The target is an HAD-IA family hydrolase from Bacillota.

Target sequence: MYKYLLIDFDGTMGETQETILEAFHTAIKEEGLQMPDDSDIKATIGLPLNPSFKKLFPGINDSKADELVKLYQKFYLQKCFSTLKPMPGLVETLEILKKEGKKMAVVSSRMTYLIVQLCDTLHIKDYFDCFIGQELVKKPKPFKDMAELAMTVLGAYKRETIMIGDTHFDIAMGNNCGIDTCWASYGYGKKETVEVDDPTYTIERFSDLTKIVK

Starting nanobody, numbered sequentially along the chain: QVQLVESGGGSVQAGGSLRLSCVASGDTSSILLMGWFRQAPGKEREGVAALLVRLDITYYADSVKGRFTVSLDNAKNTVYLQMNSLKPEDTALYYCAAIVRVGGSGFYAGSELYWGQGTQVTVSA

Computed backbone of the complex, before any changes:
Amino acid sequence: MYKYLLIDFDGTMGETQETILEAFHTAIKEEGLQMPDDSDIKATIGLPLNPSFKKLFPGINDSKADELVKLYQKFYLQKCFSTLKPMPGLVETLEILKKEGKKMAVVSSRMTYLIVQLCDTLHIKDYFDCFIGQELVKKPKPFKDMAELAMTVLGAYKRETIMIGDTHFDIAMGNNCGIDTCWASYGYGKKETVEVDDPTYTIERFSDLTKIVK
Amino acid sequence: QVQLVESGGGSVQAGGSLRLSCVASGDTSSILLMGWFRQAPGKEREGVAALLVRLDITYYADSVKGRFTVSLDNAKNTVYLQMNSLKPEDTALYYCAAIVRVGGSGFYAGSELYWGQGTQVTVSA
């Protein structure tokens, strides 16, 4: 049924939330800004960092948002490779999917170089046929751009393609591209937010993906 | 702005080789990715091979792995596609493509995708 899998990284394949939150906290504290609730910070996971900071601090300009992005990246990169953990069953599941002839792309709001380095750290890089980060497209999630580029690189038909992700940004992107979607409910997205996007499938662990894409 | 001009297409017997070239001109310092896509009659355009210019990471379609090689000559702003062991199934119009960083604010407007005119490759049985 599905031959082409577009897969988000954070909260879908990688357990990254604690280090993301720490990097946000450290960057915001360094700039002397009022600390938002963790729930507000978590709701931005899946967006590029500049829009994330502008959502957390309405009224800051692009220059200030970019300063926060630089601080975030500095602190995140200090720890991300040593704290990165795979979601349970990740490697075993990717092995099955590859043996079944699935074509897989990582589609993430991170920069492409970092996606590749994180996948390499988890020893999963070689399962993927391409990596699409935010710098390769005109518009970020939830616009169709990243999914559409991944499909173009893979030569994918819409009817054979599924977007797998944990947040609203992933499911809405799949919808905007006109492809089926799979919500990774174990990740960082909130049920009430993602339900509005009406995902085609929901999985409670990454390994359930093999049942959906056969 | 970037312009892309392909060359090197043509007709060849199965088992033969061709080398495609694509010269980029204009604001080439903002190019993030260069690559090759193809479209056979009645099919959608598909990726063939691409490279991330500054990361030295290459992508290949499974159907061409081991037979095609993408490379870049930075001094000439030229991307090449060496196509060996060609098959009739490789017959297509081959397009050079580039992803170019663009400035912006408001919505994140990161990059634009530019296409060449295409060069025909025909592989006879």
């Amino acid at each position: 049924m599905y031959k082409y899998l577009l897969i988000d990284f954070d909260g879908t394949m990688g357990e990254t939330q604690e280090t993301i939150l720490e990097a946000f906290h450290t960057a915001i504290k360094e700039e002397g800004l009022q600390m938002p609730d963790d729930s507000d910070i978590k709701a931005t996971i899946g967006l590029p960092l500049n829009p994330s900071f502008k959502k957390l601090f309405p009224g800051i300009n692009d220059s200030k948002a970019d300063e926060l992005v630089k601080l975030y990246q500095k602190f995140y990169l200090q720890k991300c490779f040593s704290t990165l953990k795979p979601m349970p069953g990740l490697v075993e599941t990717l092995e099955i999917l590859k043996k079944e002839g699935k074509k897989m792309a990582v589609v993430s709001s991170r920069m492409t170089y970092l996606i590749v380095q994180l996948c390499d750290t988890l020893h999963i890089k070689d399962y993927f046929d391409c990596f699409i980060g935010q710098e390769l497209v005109k518009k970020p999630k939830p616009f169709k751009d990243m999914a559409e580029l991944a499909m173009t690189v893979l030569g994918a038909y819409k009817r054979e393609t599924i977007m797998i992700g944990d947040t609203h940004f992933d499911i809405a992107m799949g919808n905007n591209c006109g492809i089926d979607t799979c919500w990774a409910s174990y990740g960082y997205g909130k049920k009430e937010t993602v339900e509005v996007d009406d995902p085609t499938y929901t999985i409670e662990r990454f390994s359930d993906l093999t049942k959906i894409v056969k | 702005q970037v312009q892309l001009v392909e060359s090197g297409g043509g007709s060849v017997q199965a088992g033969g080789s061709l080398r495609l070239s694509c010269v980029a001109s204009g604001d080439t310092s903002s190019i993030l990715l260069m690559g090759w896509f193809r479209q056979a009659p009645g099919k959608e355009r598909e990726g063939v091979a691409a490279l991330l210019v500054r990361l030295d990471i290459t992508y290949y379609a499974d159907s061409v792995k081991g037979r095609f090689t993408v490379s870049l000559d930075n001094a000439k702003n030229t991307v090449y596609l060496q196509m060996n062991s060609l098959k009739p199934e490789d017959t297509a119009l081959y397009y050079c493509a580039a992803i170019v960083r663009v400035g912006g604010s408001g919505f994140y407007a990161g990059s634009e995708l530019y296409w060449g005119q295409g060069t025909q490759v025909t592989v006879s049985a």

All structures and binding outcomes here are computer predictions, not laboratory measurements.

Q: What does Y108→W + G110→Y, in the nanobody's CDR3, do?

A: Predicted binding stays about the same, so the starting nanobody remains the best design so far. Y108 and G110 only graze the target, whereas W108 hydrogen-bonds to target D62 and Y110 rests against target K138. Binder E112 stops packing against K138, which may offset these gains.

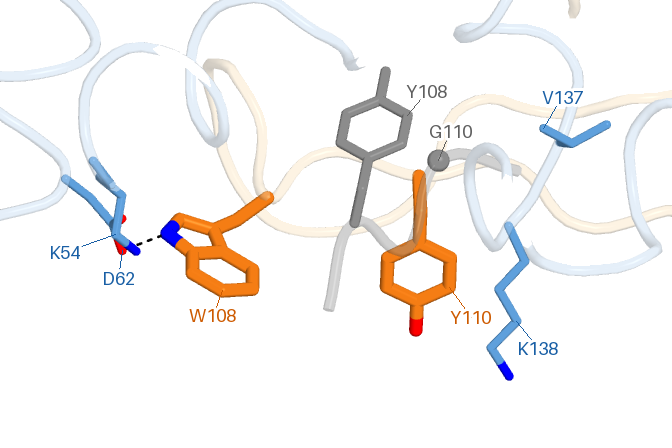
Y108→W + G110→Y near target D62 and K138, with the old binder overlaid on the new pose: old side chains gray, new ones orange, target residues blue. Throughout, dashed lines are the polar contacts of just the one model drawn; some don't hold up in repeat predictions, and the text doesn't count them.

Q: How does the framework change Y59→F fare?

A: It is neutral in silico and is not kept. The ring still meets target C130, but without the hydroxyl it cannot hydrogen-bond to the backbone of target F131. That bond appears dispensable.

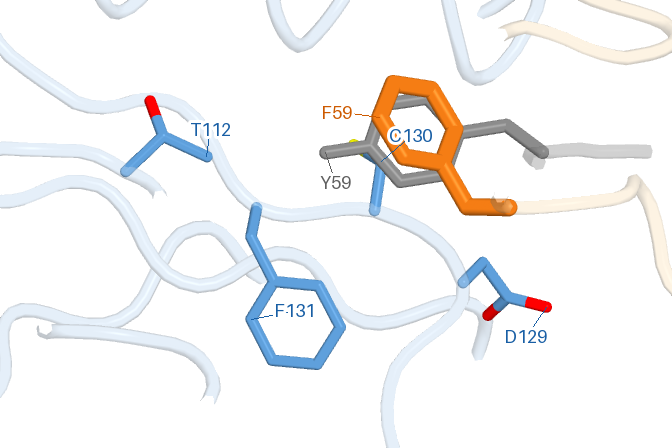
Y59→F beside target C130 and F131.

Q: What about Y59→K + S105→E, in the framework and CDR3?

A: The pair is predicted to diminish binding sharply and is dropped. Beforehand, Y59 lies against target C130 and S105 has no stable partner; afterward, the nanobody cannot be placed reliably. Losing the ring may matter, but either new charge could also be responsible.

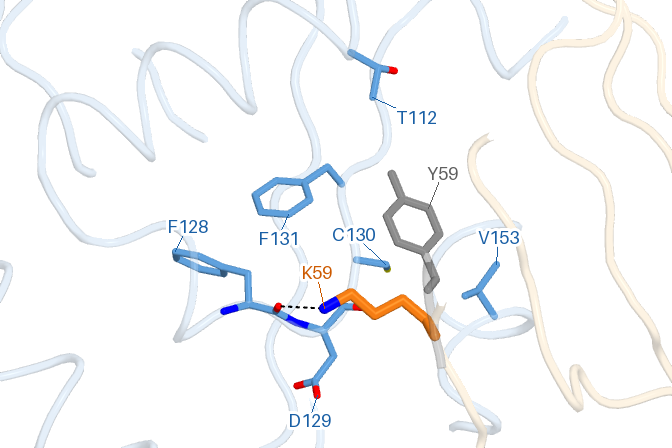
Y59→K near target D129, C130 and F131.

Q: What follows from S111→G in CDR3?

A: Little effect on binding is expected, and serine stays. Glycine gives up packing against target L136 and V137, yet makes backbone hydrogen bonds with target E135, V137 and K138. In this design, the main chain seems to do most of the work.

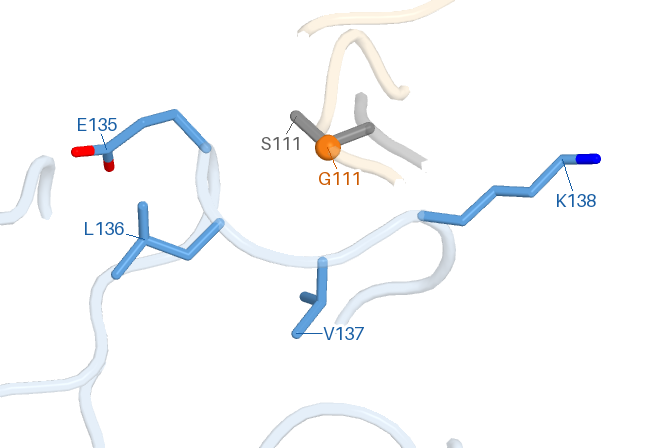
S111→G alongside target E135 through K138.

Q: Does I99→L in CDR3 make a difference?

A: The mutant badly underperforms in silico and is discarded. I99 nestles against target L136 and L149, while leucine yields no dependable pose. Since the two side chains match in size and are both hydrophobic, this patch probably selects for isoleucine's branching.

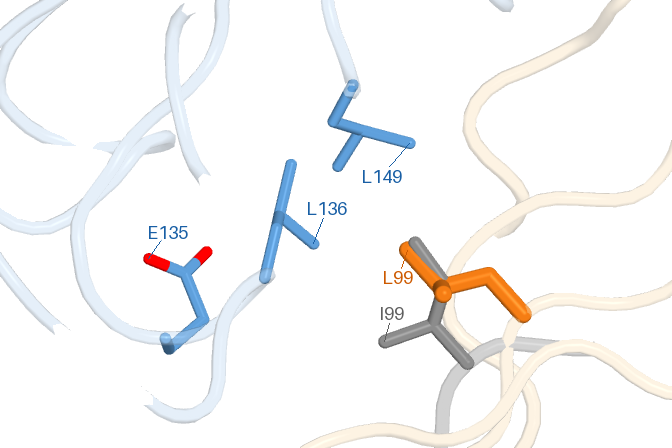
I99→L near target L136 and L149.

Q: How does G110→K in CDR3 compare with the best design so far?

A: It is predicted to boost binding and is carried forward. Glycine merely brushes target V137 and K138, but lysine reaches target D62 to form a salt bridge, and binder A109 gains contact with target E135. Pairing a long, positive side chain with an acidic one plausibly explains the gain.

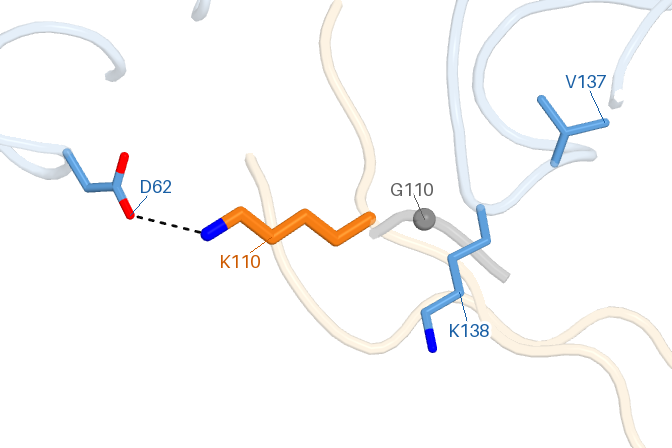
G110→K with target D62, V137 and K138.

Q: With K110 in place, what does neighboring S111→L do?

A: It is expected to hurt greatly and is not kept. Serine hydrogen-bonds to the backbone of target E135, whereas the leucine mutant has no trustworthy placement. A bulky side chain may not fit so near the target's main chain.

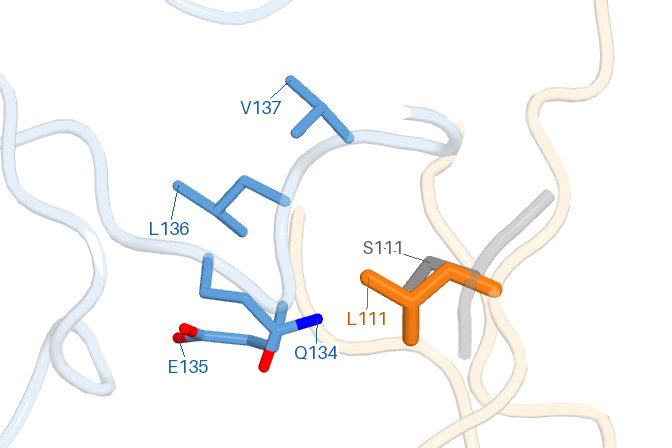
S111→L overlaid on the earlier design's pose, near target Q134 through V137.

Q: What is the effect of L55→F in CDR2?

A: This mutant underperforms in silico, so leucine stays. L55 touches target T112 and Y113, while phenylalanine retains only Y113. The nanobody shifts, bringing its L52 against T112 and pulling its A109 off target E135, which suggests that the rigid ring fits awkwardly.

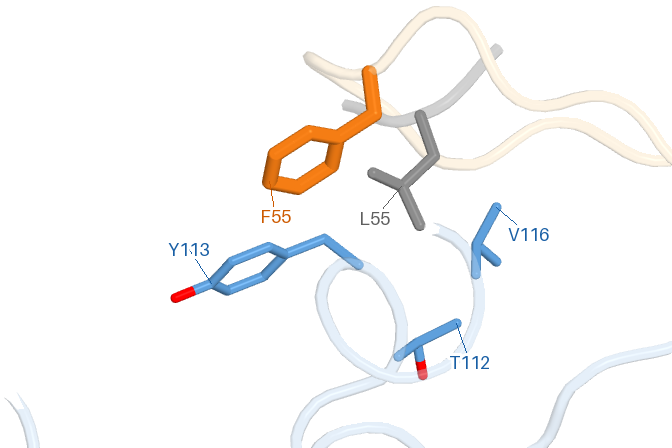
L55→F beside target T112, Y113 and V116.

Q: How does R54→Q + F107→Y, in CDR2 and CDR3, fare?

A: It strongly outperforms the best design so far in silico, and both changes are carried forward. Neither residue at position 54 makes lasting target contact. F107 sits among target L49, Y72, Q73, Y76, L77 and L114; Y107 instead lies along the helical target residues D66, V69 and K70, its backbone hydrogen-bonding to D66. Binder S105 also gains a hydrogen bond to target N50 and contact with target D62.

The more polar ring may favor this new seating of the loop against charged residues. Neither change is tested alone, however, so the credit cannot be divided.

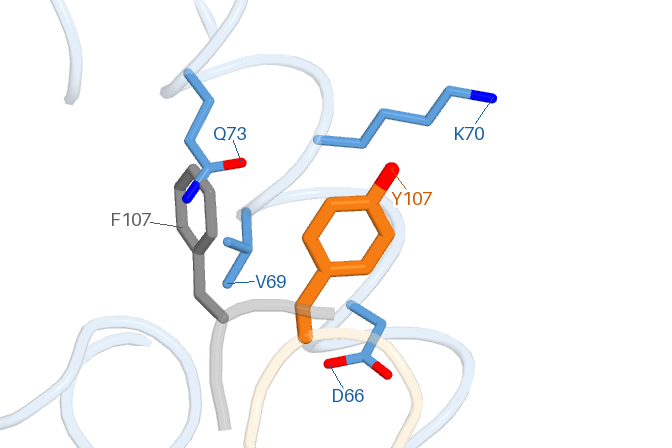
F107→Y near target D66, V69, K70 and Q73, with the old binder overlaid on the new pose.

Q: What happens with I99→V + S105→I, both in CDR3?

A: The pair is predicted to diminish binding substantially and is dropped. The shorter valine keeps target L136 but loses L149, and isoleucine cannot make serine's side-chain hydrogen bonds, leaving target N50 and D66 behind. The pose shifts, and binder G106 and Y107 lose their backbone bonds to D66. Either change could drive the decline.

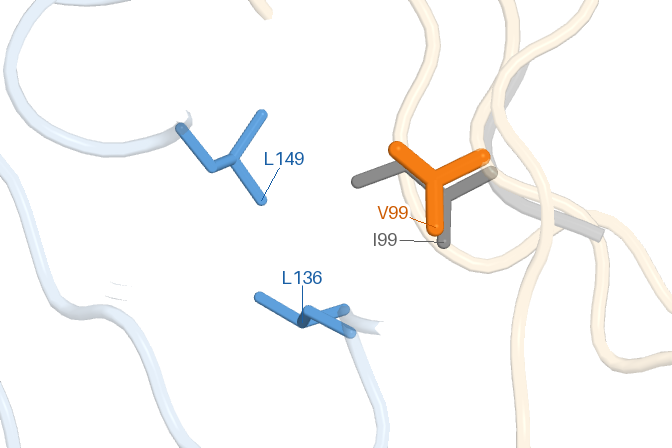
I99→V with target L136 and L149.

Q: And L32→G + Y107→F, in CDR1 and CDR3?

A: These changes are expected to hurt severely, and neither is kept. No reliable pose emerges. Glycine removes the side chain that leans on target E135 and may loosen CDR1, while phenylalanine strips the hydroxyl from the ring beside target D66, V69 and K70. Their separate effects are unknown.

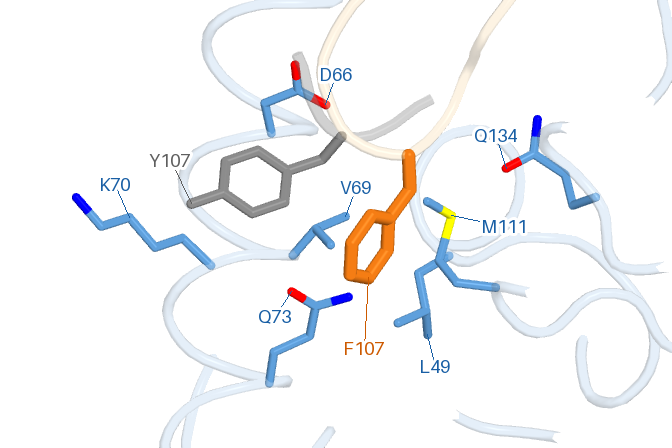
Y107→F overlaid on the earlier design's pose, near target D66, V69 and K70.

Q: What does S111→D do in CDR3?

A: In silico it underperforms by a wide margin, so serine remains. Serine fits closely along target E135 through K138, but the aspartate mutant cannot be positioned with confidence. Its larger, charged side chain may crowd that stretch or repel E135, and cannot donate serine's hydrogen bond.

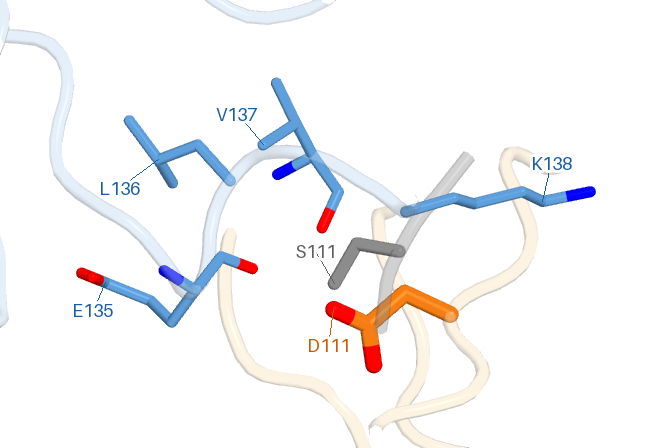
S111→D alongside target E135 through K138.

Q: How does L32→N + Y108→K, in CDR1 and CDR3, turn out?

A: The mutant is predicted to diminish binding markedly and is set aside. Asparagine only skims target E135, where leucine packs. Lysine leaves tyrosine's site on target P48, N50, P51 and Q134 for a salt bridge with target D62, and binder S105 loses its hold on N50 and D62. The new charge pair apparently cannot repay the combined losses.

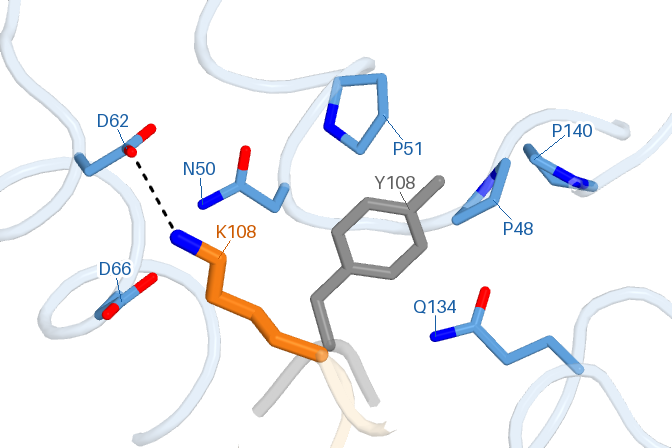
Y108→K among target P48, N50, P51, D62 and D66.

Q: What comes of S105→N + Y108→F in CDR3?

A: Together they are expected to hurt considerably and are not adopted. Asparagine loses serine's hydrogen bonds to target N50 and D66, perhaps because it is too long. Phenylalanine holds on to target N50 and P51 but not P48 or Q134. Framework contacts with target V153 and Y157 also disappear, and neither change can be blamed alone.

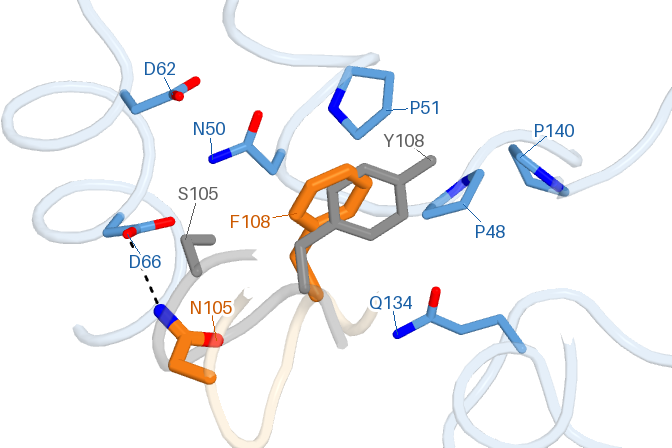
S105→N + Y108→F near target P48, N50, P51, D66 and Q134.

Q: What does S111→G do in the design carrying Q54, Y107 and K110?

A: Here it underperforms in silico, and serine is retained. Glycine again keeps backbone bonds to target E135, V137 and K138 while losing serine's packing. This time binder S105 also loses contact with target N50 and D62. Extra flexibility may unsettle the reseated loop, which would explain why the same change is neutral in the starting nanobody.

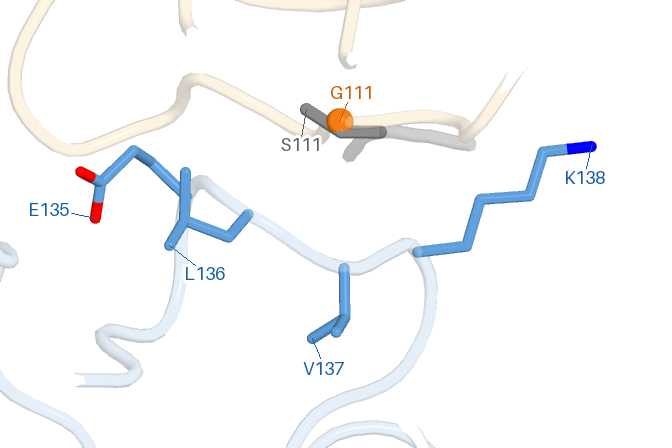
S111→G beside target E135, L136, V137 and K138.

The best design overall carries R54→Q + F107→Y + G110→K and far outperforms the starting nanobody in silico.

Final sequence: QVQLVESGGGSVQAGGSLRLSCVASGDTSSILLMGWFRQAPGKEREGVAALLVQLDITYYADSVKGRFTVSLDNAKNTVYLQMNSLKPEDTALYYCAAIVRVGGSGYYAKSELYWGQGTQVTVSA

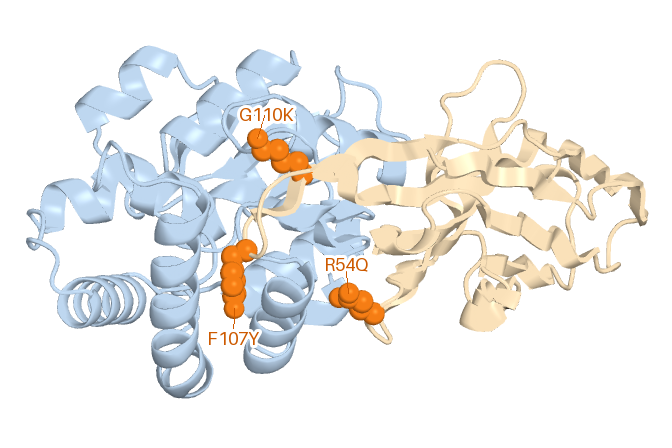
The final complex, with the target pale blue, the binder pale orange and side chains that differ from the start as orange spheres.

For this target, the predictions favor an interface carried largely by CDR3. They prefer isoleucine at 99 against target L136 and L149, and a small serine at 111 along target E135 through K138. Lysine is favored at 110, although in the final model it packs against target K138 rather than bridging to target D62. Evidence from paired changes supports a small hydrogen-bonding side chain at 105, tyrosine at 107 (together with Q54), tyrosine at 108 against target P48 and P51, and leucine at 32.

Elsewhere, leucine suits position 55 beside target Y113, and position 59 accepts tyrosine or phenylalanine in the starting design. The predictions argue against reshaping I99, adding bulk, negative charge or flexibility at 111, placing phenylalanine at 55, or disturbing the hydrogen bonds from binder residues 105–107 to target N50 and D66.